A single arginine stands out in a binding site otherwise built from a largely hydrophobic helix face, scattered charged and polar groups, and short loops. The site belongs to the target, a DUF4219 domain-containing protein from Puccinia sorghi, of which the sequence here may be just one domain. The binder was a helical minibinder of 92 residues. All structures and outcomes were computed, not measured, so every judgment of binding rests on a prediction.

Target sequence: MEKLDLIYLKLAIDSVPVLTQDNYSIWHTRILNYFDILKIKDYFLEGKGAISKDDSRNVRTILTAKIDASVHANVITHLNKDGALLIWKAIINFFASQHAN

Starting binder: MLEELERELREIEEIAREIEELSPDEEERKALRKIVKAARDFFQEIKAAFEAKGSKRGNGKLSEEELEEIRSQLRMFEEFKEQFEEYRDEAQ

Modelled complex:
């Protein structure tokens, strides 16, 4: 059972496409699946609970690795680069300002 | 290349079915079904995306960057299949 969790986690991470202007819906769905596997989805969607420093670091790493350079330039700042939730909100707000989601 | 990716997915599904058939644990069976569904959904989204890109170019031909992305996805599925094979072998 624990090994199945690791297998699922690797699939979830590897399945996240690099975020561009053309694939936000797929990217968003895949990131939420990743959060669900880590059991931190409520933190990012509802602000409920807390996440570990390790989870925060991992999420920051995945979010920055899975966005295209042009999206990165528009979203990541020195003010939010250390906050997983801040980065997440910045990405969501960026795409909300461009489309109705 | 998408045919190779689909073949890997089908092998993954077969391995998962073999594990599921022998598993007395409902939570394990549920987890396997969830994982396999995610992998199938992933394949379908990639297939749709790259078929649309080929159609958009008017000749169905993918760029070298697009081909390399499919190769990367194939490597990912091959590794995923190996993890399932290992899990099956250890679960005996």
């Amino acid at each position: 059972m624990e090994k199945l969790d690791l297998i699922y986690l690797k699939l979830a991470i590897d399945s996240v496409p690099v975020l561009t202007q053309d694939n936000y819906s797929i990217w968003h769905t895949r990131i939420l699946n990743y959060f669900d596997i880590l059991k931190i989805k409520d933190y990012f969607l509802e602000g409920k609970g807390a996440i570990s420093k390790d989870d925060s670091r991992n999420v920051r790493t995945i979010l920055t690795a899975k966005i295209d350079a042009s999206v990165h330039a528009n979203v990541i700042t020195h003010l939010n680069k250390d906050g997983a939730l801040l980065i997440w909100k910045a990405i969501i707000n960026f795409f909300a300002s461009q489309h109705a989601n | 290349m998408l045919e190779e990716l689909e073949r890997e997915l089908r092998e993954i599904e077969e391995i998962a079915r073999e594990i599921e058939e022998l598993s007395p644990d409902e939570e394990e069976r549920k987890a396997l079904r969830k994982i396999v569904k995610a992998a199938r959904d992933f394949f379908q989204e990639i297939k749709a995306a790259f078929e649309a890109k080929g159609s958009k170019r008017g000749n169905g031909k993918l760029s070298e960057e697009e081909l390399e992305e499919i190769r990367s996805q194939l490597r990912m599925f091959e590794e995923f299949k190996e993890q399932f094979e290992e899990y099956r072998d250890e679960a005996q």

At the start, the binder's second and third helices lay against the target's Leu4, Ile7, Tyr8 and Leu11, with salt bridges to target Lys3 and Arg30 on either side. Each trial mutated the parent, meaning the best design up to that point, and was compared with it.

The first trial, F42N, replaced a second-helix phenylalanine that rested against target Ser15 and Arg30. Predicted binding was about the same, and the mutation was not kept. The asparagine hydrogen-bonded to Ser15 and stayed against Arg30, with a backbone hydrogen bond there too. Polar contacts may have made up for the missing ring.

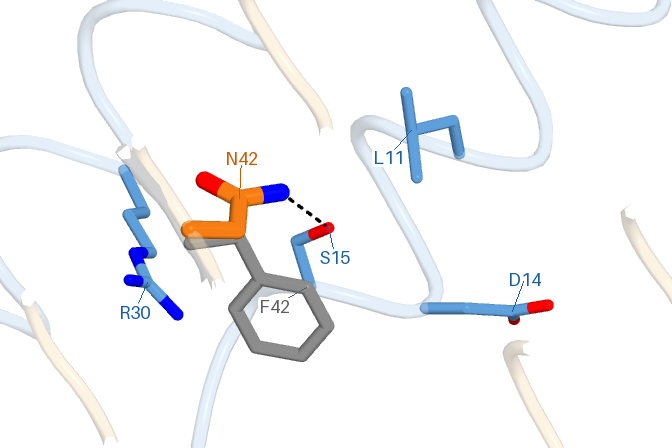
F42N near target Ser15 and Arg30, with the old side chain in gray, the new one in orange and target residues in blue. The close-ups each come from a single predicted structure, whose polar contacts are dashed; the description keeps to bonds found in a majority of the models.

K34E and E45Q were made together on the second helix, where Lys34 lay against target Tyr8 and Glu45 formed the salt bridge with target Arg30. The modelled interface deteriorated, so the parent stayed. The variant could not be placed reliably on the target, leaving its contacts unknown. Losing the charge opposite Arg30 was a plausible cause, but the reversal at position 34 could also have mattered.

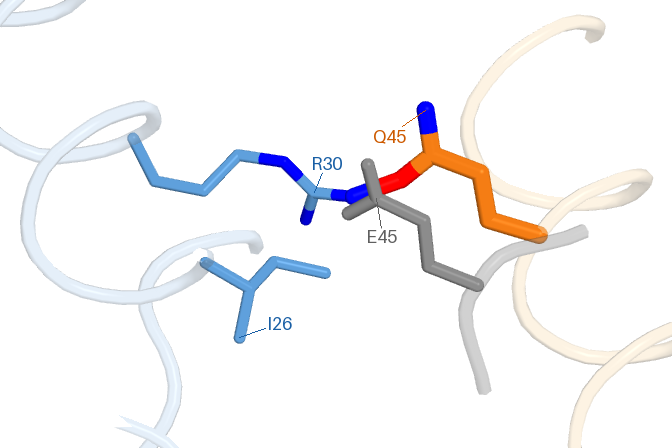
E45Q beside target Ile26 and Arg30.

A39S added a hydroxyl to a second-helix alanine that only grazed target Leu11. The predicted effect was neutral, and the alanine was retained. Serine was just as distant from Leu11. Elsewhere, binder Glu27 and Ala31 reached target Met1 and Leu4 while Phe84 left target Ile7, shifts that brought no net benefit.

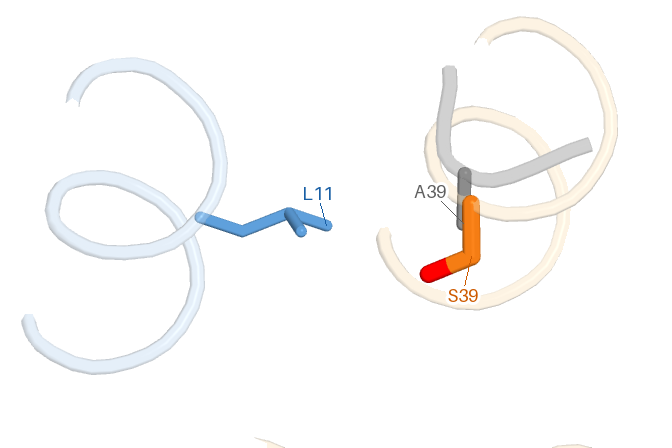
A39S next to target Leu11.

S72R lengthened a third-helix residue that had no consistent contact with the target. Predicted binding was stronger, and this design became the parent. Arg72 hydrogen-bonded to the backbone of target Asp14, near the end of the target's first helix. Carbonyls at a helix end are often free to accept hydrogen bonds, and a long, positively charged donor probably suited this spot despite the nearby positive charge of target Lys66.

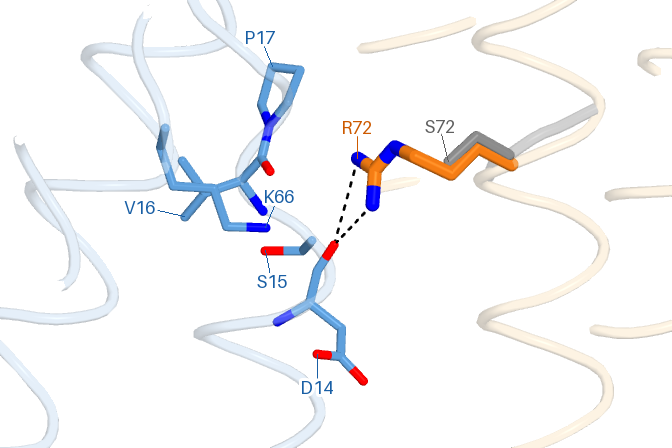
S72R near target Asp14, Ser15 and Lys66, with the old binder laid onto the new pose.

M76V and E79Y altered neighboring turns of the third helix. Met76 covered target Leu11, Asp14 and Ser15, while Glu79 paired with target Lys10 but sat close to the like-charged Asp14. The modelled interface was little changed, and neither mutation was adopted. Val76 reached only Asp14, and Tyr79 leaned on Lys10. Relief of repulsion, along with closer engagement of binder Arg72, may have offset the lost salt bridge and packing.

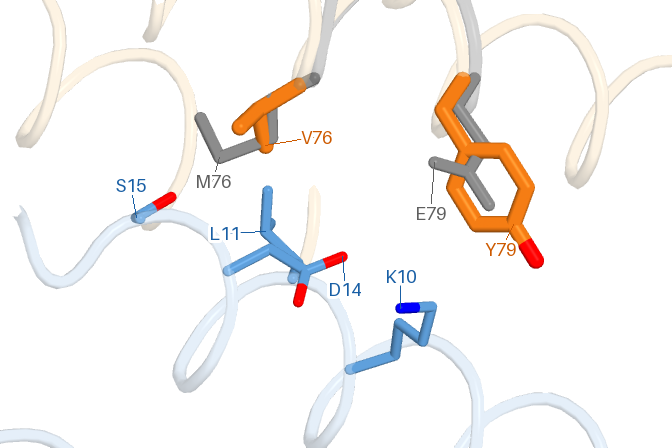
M76V and E79Y opposite target Lys10, Leu11, Asp14 and Ser15.

F42V shrank the phenylalanine, which in this parent touched target Leu11, Ser15, Arg30 and Asn33. The substitution was computed to be neutral and was set aside. Valine held on to Ser15 alone. Since asparagine had also been tolerated, the ring seemed to contribute less than its broad contact suggested.

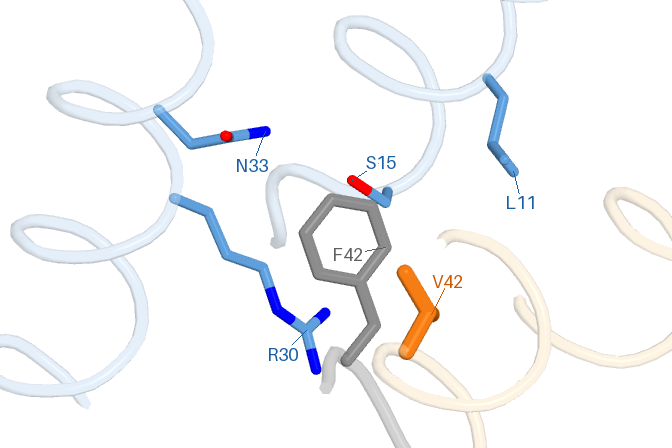
F42V among target Leu11, Ser15, Arg30 and Asn33.

Y87F removed the hydroxyl from a third-helix tyrosine lying across target Lys3, Leu4 and Ile7. Predicted binding held steady, and the tyrosine remained. Phenylalanine still met Lys3 and Leu4, though no longer Ile7, so the hydroxyl appeared dispensable.

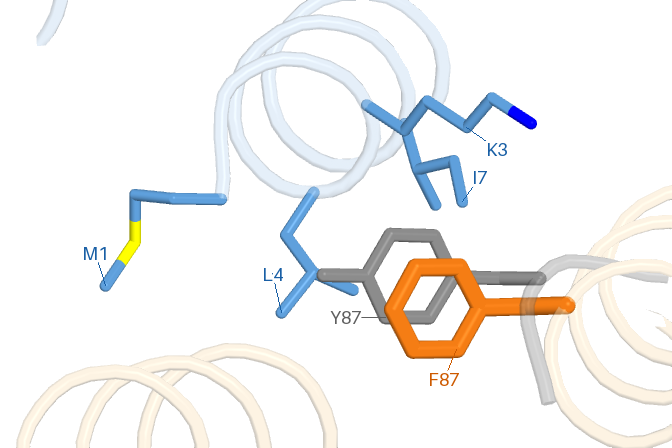
Y87F against target Lys3, Leu4 and Ile7.

In Q83V, a third-helix glutamine touching target Ile7 and Lys10 gave way to a short, branched side chain. There was no appreciable predicted effect, and the parent was unchanged. Valine touched the same residues, suggesting that this contact did not need the amide.

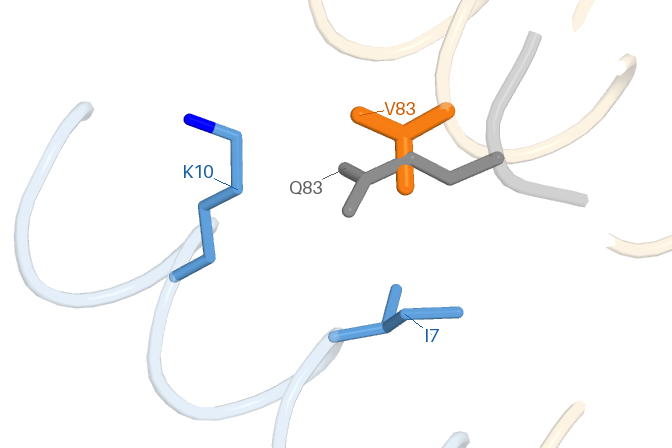
Q83V facing target Ile7 and Lys10.

R72W put an indole in place of the arginine that bonded to the backbone of target Asp14. The swap was computed to be unfavorable, and Arg72 was kept. Tryptophan spread over target Asp14, Ser15, Val16 and Pro17 but made no hydrogen bond. Wider contact apparently could not replace the arginine's polar interaction, even with the repulsion from target Lys66 gone.

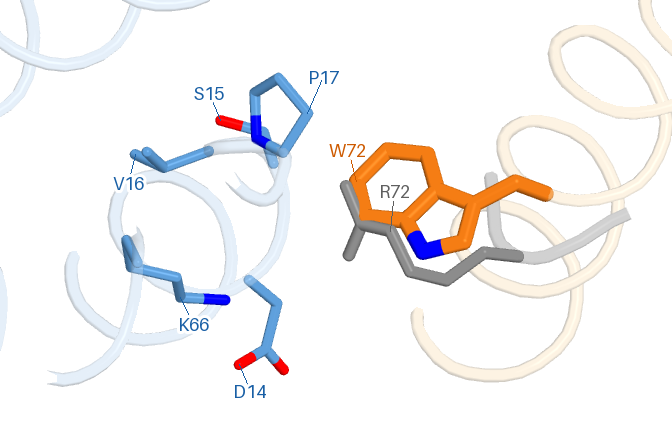
R72W along target Asp14, Ser15, Val16 and Pro17.

F80T exchanged a third-helix phenylalanine, seated against target Ile7 and Leu11, for a small polar residue. The modelled interface improved greatly, making this the new parent. Threonine hardly reached either residue, so its own contacts did not explain the gain. However, binder Ala31 now met target Leu4, Ile35 met target Ile7, and Arg72 also bonded to the backbone of target Ser15, while Ala38 and Tyr87 lost contact with target Tyr8 and Ile7, respectively. The bulky ring may have been keeping the helices from settling into a better fit.

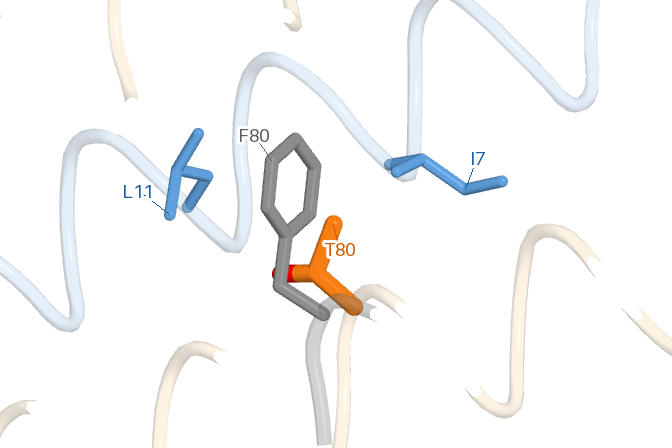
F80T opposite target Ile7 and Leu11.

I46V and R72S shortened side chains on both contacting helices. Ile46 touched target Ile26, and Arg72 bonded to the backbone of target Asp14 and Ser15 while resting on Pro17. The predicted effect was negative, and both were discarded. Val46 only skimmed Ile26 and Arg30, and Ser72 had no lasting contact. Undoing the earlier gain at position 72 probably accounted for some of the loss, though the valine's share could not be separated.

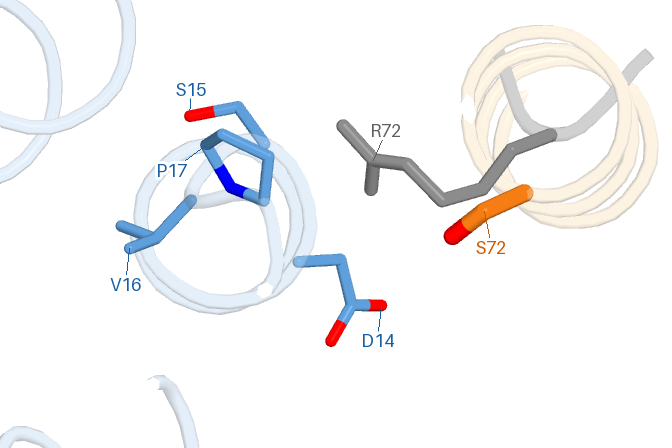
R72S near target Asp14, Ser15 and Pro17.

A31Q extended a second-helix alanine that sat against target Leu4. Predicted binding was essentially unchanged, so the mutation went no further. Glutamine touched target Met1 and Leu4 and hydrogen-bonded to Asp5. At this edge of the site, the new bond may have been worth little more than the bonds to water it replaced.

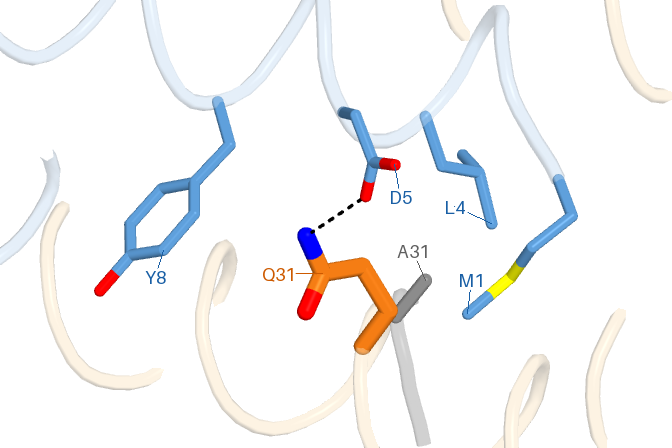
A31Q beside target Met1, Leu4 and Asp5.

R72T and Y87E changed opposite ends of the third helix's contact surface: the arginine at the target's Asp14 and Ser15 backbone, and the tyrosine on target Lys3 and Leu4. The modelled interface deteriorated sharply, and the parent stood. Thr72 made no stable contact. Glu87 formed a salt bridge with Lys3 but left Leu4, and binder Phe84 came off target Ile7. The new charge pair evidently did not compensate, though neither mutation could be blamed alone.

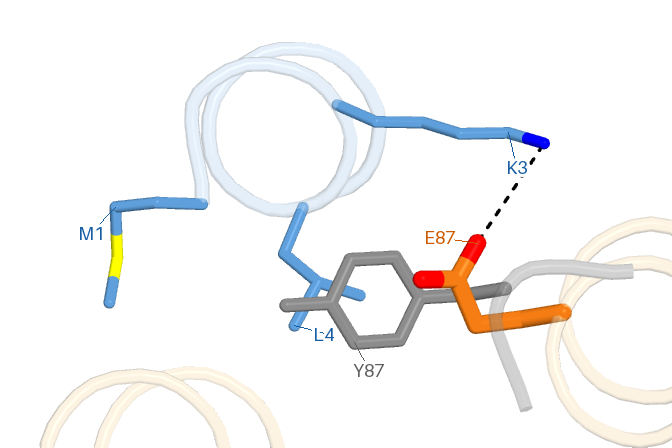
Y87E near target Lys3 and Leu4.

R72Y was paired with Q73L, replacing the backbone-binding arginine and an adjacent glutamine that just brushed target Arg30. Predicted binding was much weaker, and the pair was rejected. Tyr72 still hydrogen-bonded to the backbone of target Asp14 but lost Ser15 and Pro17, and Leu73 made no regular contact. If position 72 was responsible, a hydrogen bond alone was not enough, and arginine's charge or flexibility also mattered.

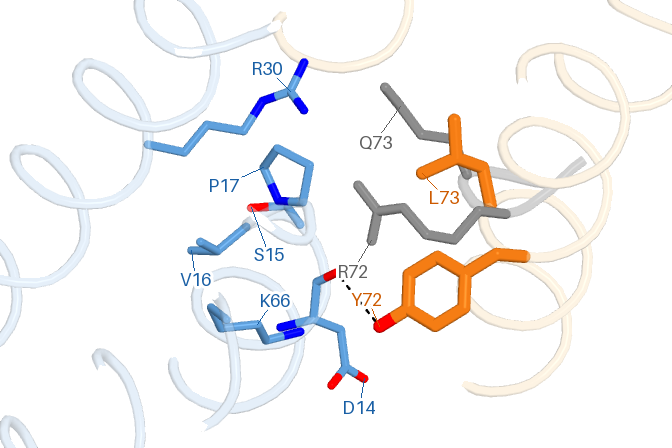
R72Y and Q73L near target Asp14, Ser15, Pro17 and Arg30.

E86Q neutralized a third-helix glutamate with no persistent target contact. The predicted effect was negligible, and Glu86 stayed. Glutamine likewise remained clear of the target, as expected for a position outside the interface. A new contact between binder Phe50 and target Ile26 brought no evident advantage.

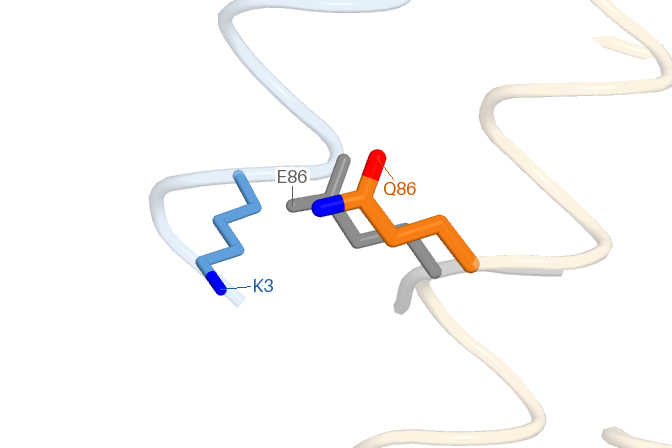
E86Q with target Lys3.

A49W was combined with Q73L. Ala49, on the second helix, had no steady hold on the target, and Gln73 only brushed target Arg30. Together they were computed to be favorable, and both entered the parent. Trp49 lay against target Asn23 and Ile26, while Leu73 again found no partner. Binder Arg72 gave up target Ser15 and Pro17, and Phe42 left target Leu11. Covering the hydrophobic Ile26 with a large ring was the likelier source of the gain, but the tryptophan was never tested alone.

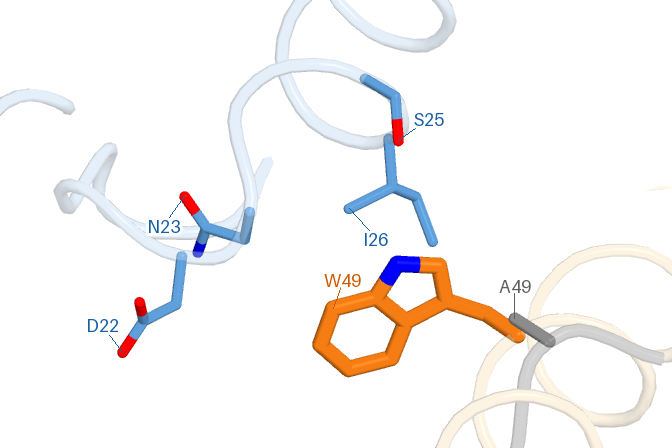
A49W beside target Asn23 and Ile26.

A38L and K53R enlarged second-helix residues at the limit of contact, Ala38 with target Tyr8 and Leu11, and Lys53 with target Asp22. The modelled interface neither improved nor deteriorated, and neither was carried forward. Leu38 nestled against Tyr8, Leu11 and Ala12, whereas Arg53 remained marginal at Asp22. The contacts did not reveal why the added hydrophobic packing went unrewarded.

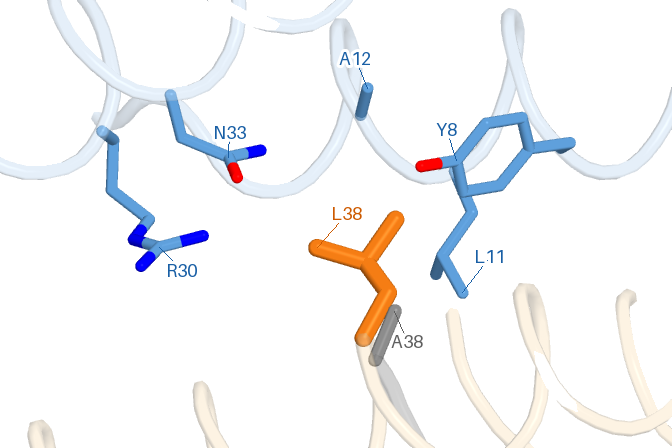
A38L against target Tyr8, Leu11 and Ala12.

Q83A trimmed a glutamine that by then touched only target Ile7. Predicted binding stayed level, and the parent was retained. Alanine still reached Ile7. As with valine earlier, a shorter side chain seemed sufficient here.

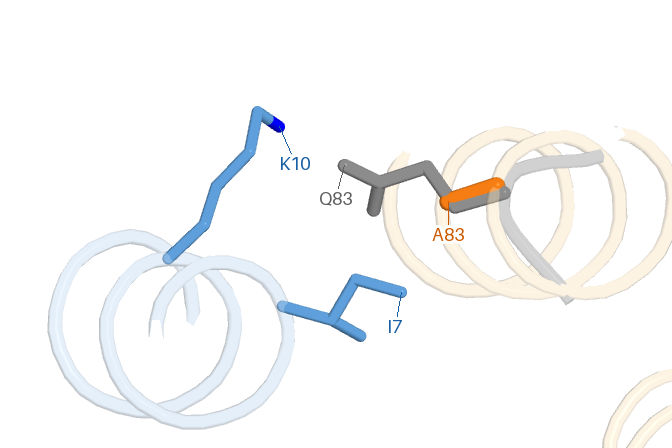
Q83A near target Ile7 and Lys10.

E45N shortened and neutralized the glutamate that lay along target Ile26 and Thr29 and formed a salt bridge with Arg30. The predicted effect was strongly negative, so Glu45 was preserved. Asparagine kept a hydrogen bond to Arg30 but lost the packing, and binder Ile46 also left Ile26. Binder Glu69 picked up a salt bridge to Arg30 without rescuing the design. Given the earlier setback involving glutamine, which kept the length, position 45 probably needed its charge and perhaps its reach as well.

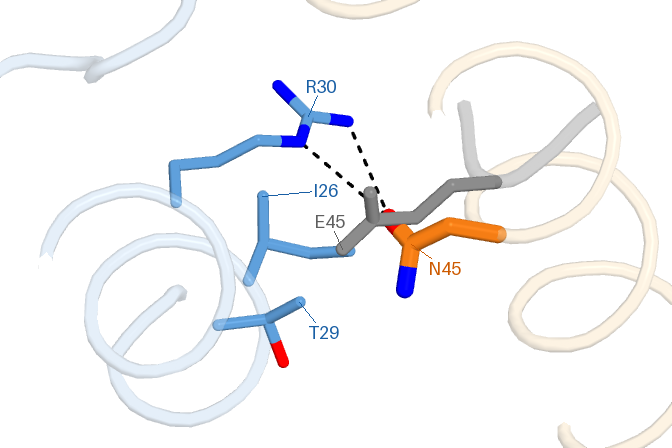
E45N facing target Ile26, Thr29 and Arg30.

The best design overall carried A49W, S72R, Q73L and F80T. Its interface was modelled with confidence, and its predicted binding was far stronger than that of the starting binder.

Final binder: MLEELERELREIEEIAREIEELSPDEEERKALRKIVKAARDFFQEIKAWFEAKGSKRGNGKLSEEELEEIRRLLRMFEETKEQFEEYRDEAQ

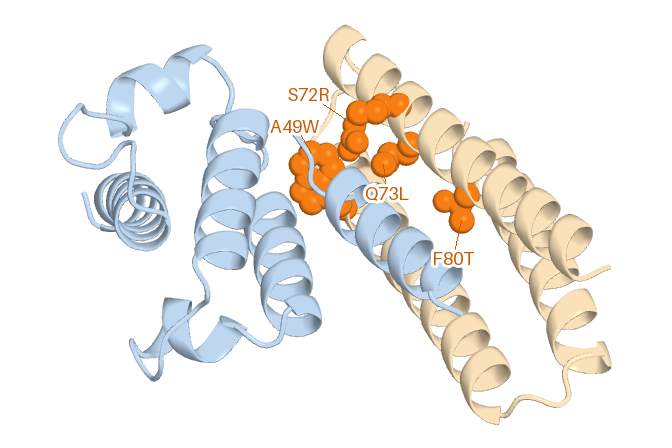
The whole final complex, with the target in pale blue, the binder in pale orange and the side chains that differ from the start as orange spheres.

For this target, the predictions favor a binder with polar anchors beside a hydrophobic face that is not overfilled. The anchors are a glutamate at binder position 45, paired with target Arg30, and an arginine at 72, bonded to the backbone of target Asp14. Position 80, opposite target Ile7 and Leu11, did much better with a small threonine than with phenylalanine. A large aromatic at 49, covering target Asn23 and Ile26, also appears useful, with the caveat that it arrived alongside Leu73.

Binder Leu32, Ile35 and Phe84 covered the target's Leu4, Ile7 and Tyr8, and Glu90 paired with target Lys3, but none was varied, so their importance is inferred from the models alone. Either tyrosine or phenylalanine served at 87. Positions 31, 39, 42, 83 and 86 tolerated the substitutions tried without predicted gain. The predictions argue against neutralizing Glu45, exchanging Arg72 for a short or aromatic residue, restoring the ring at 80, or assuming that more contact means a better interface.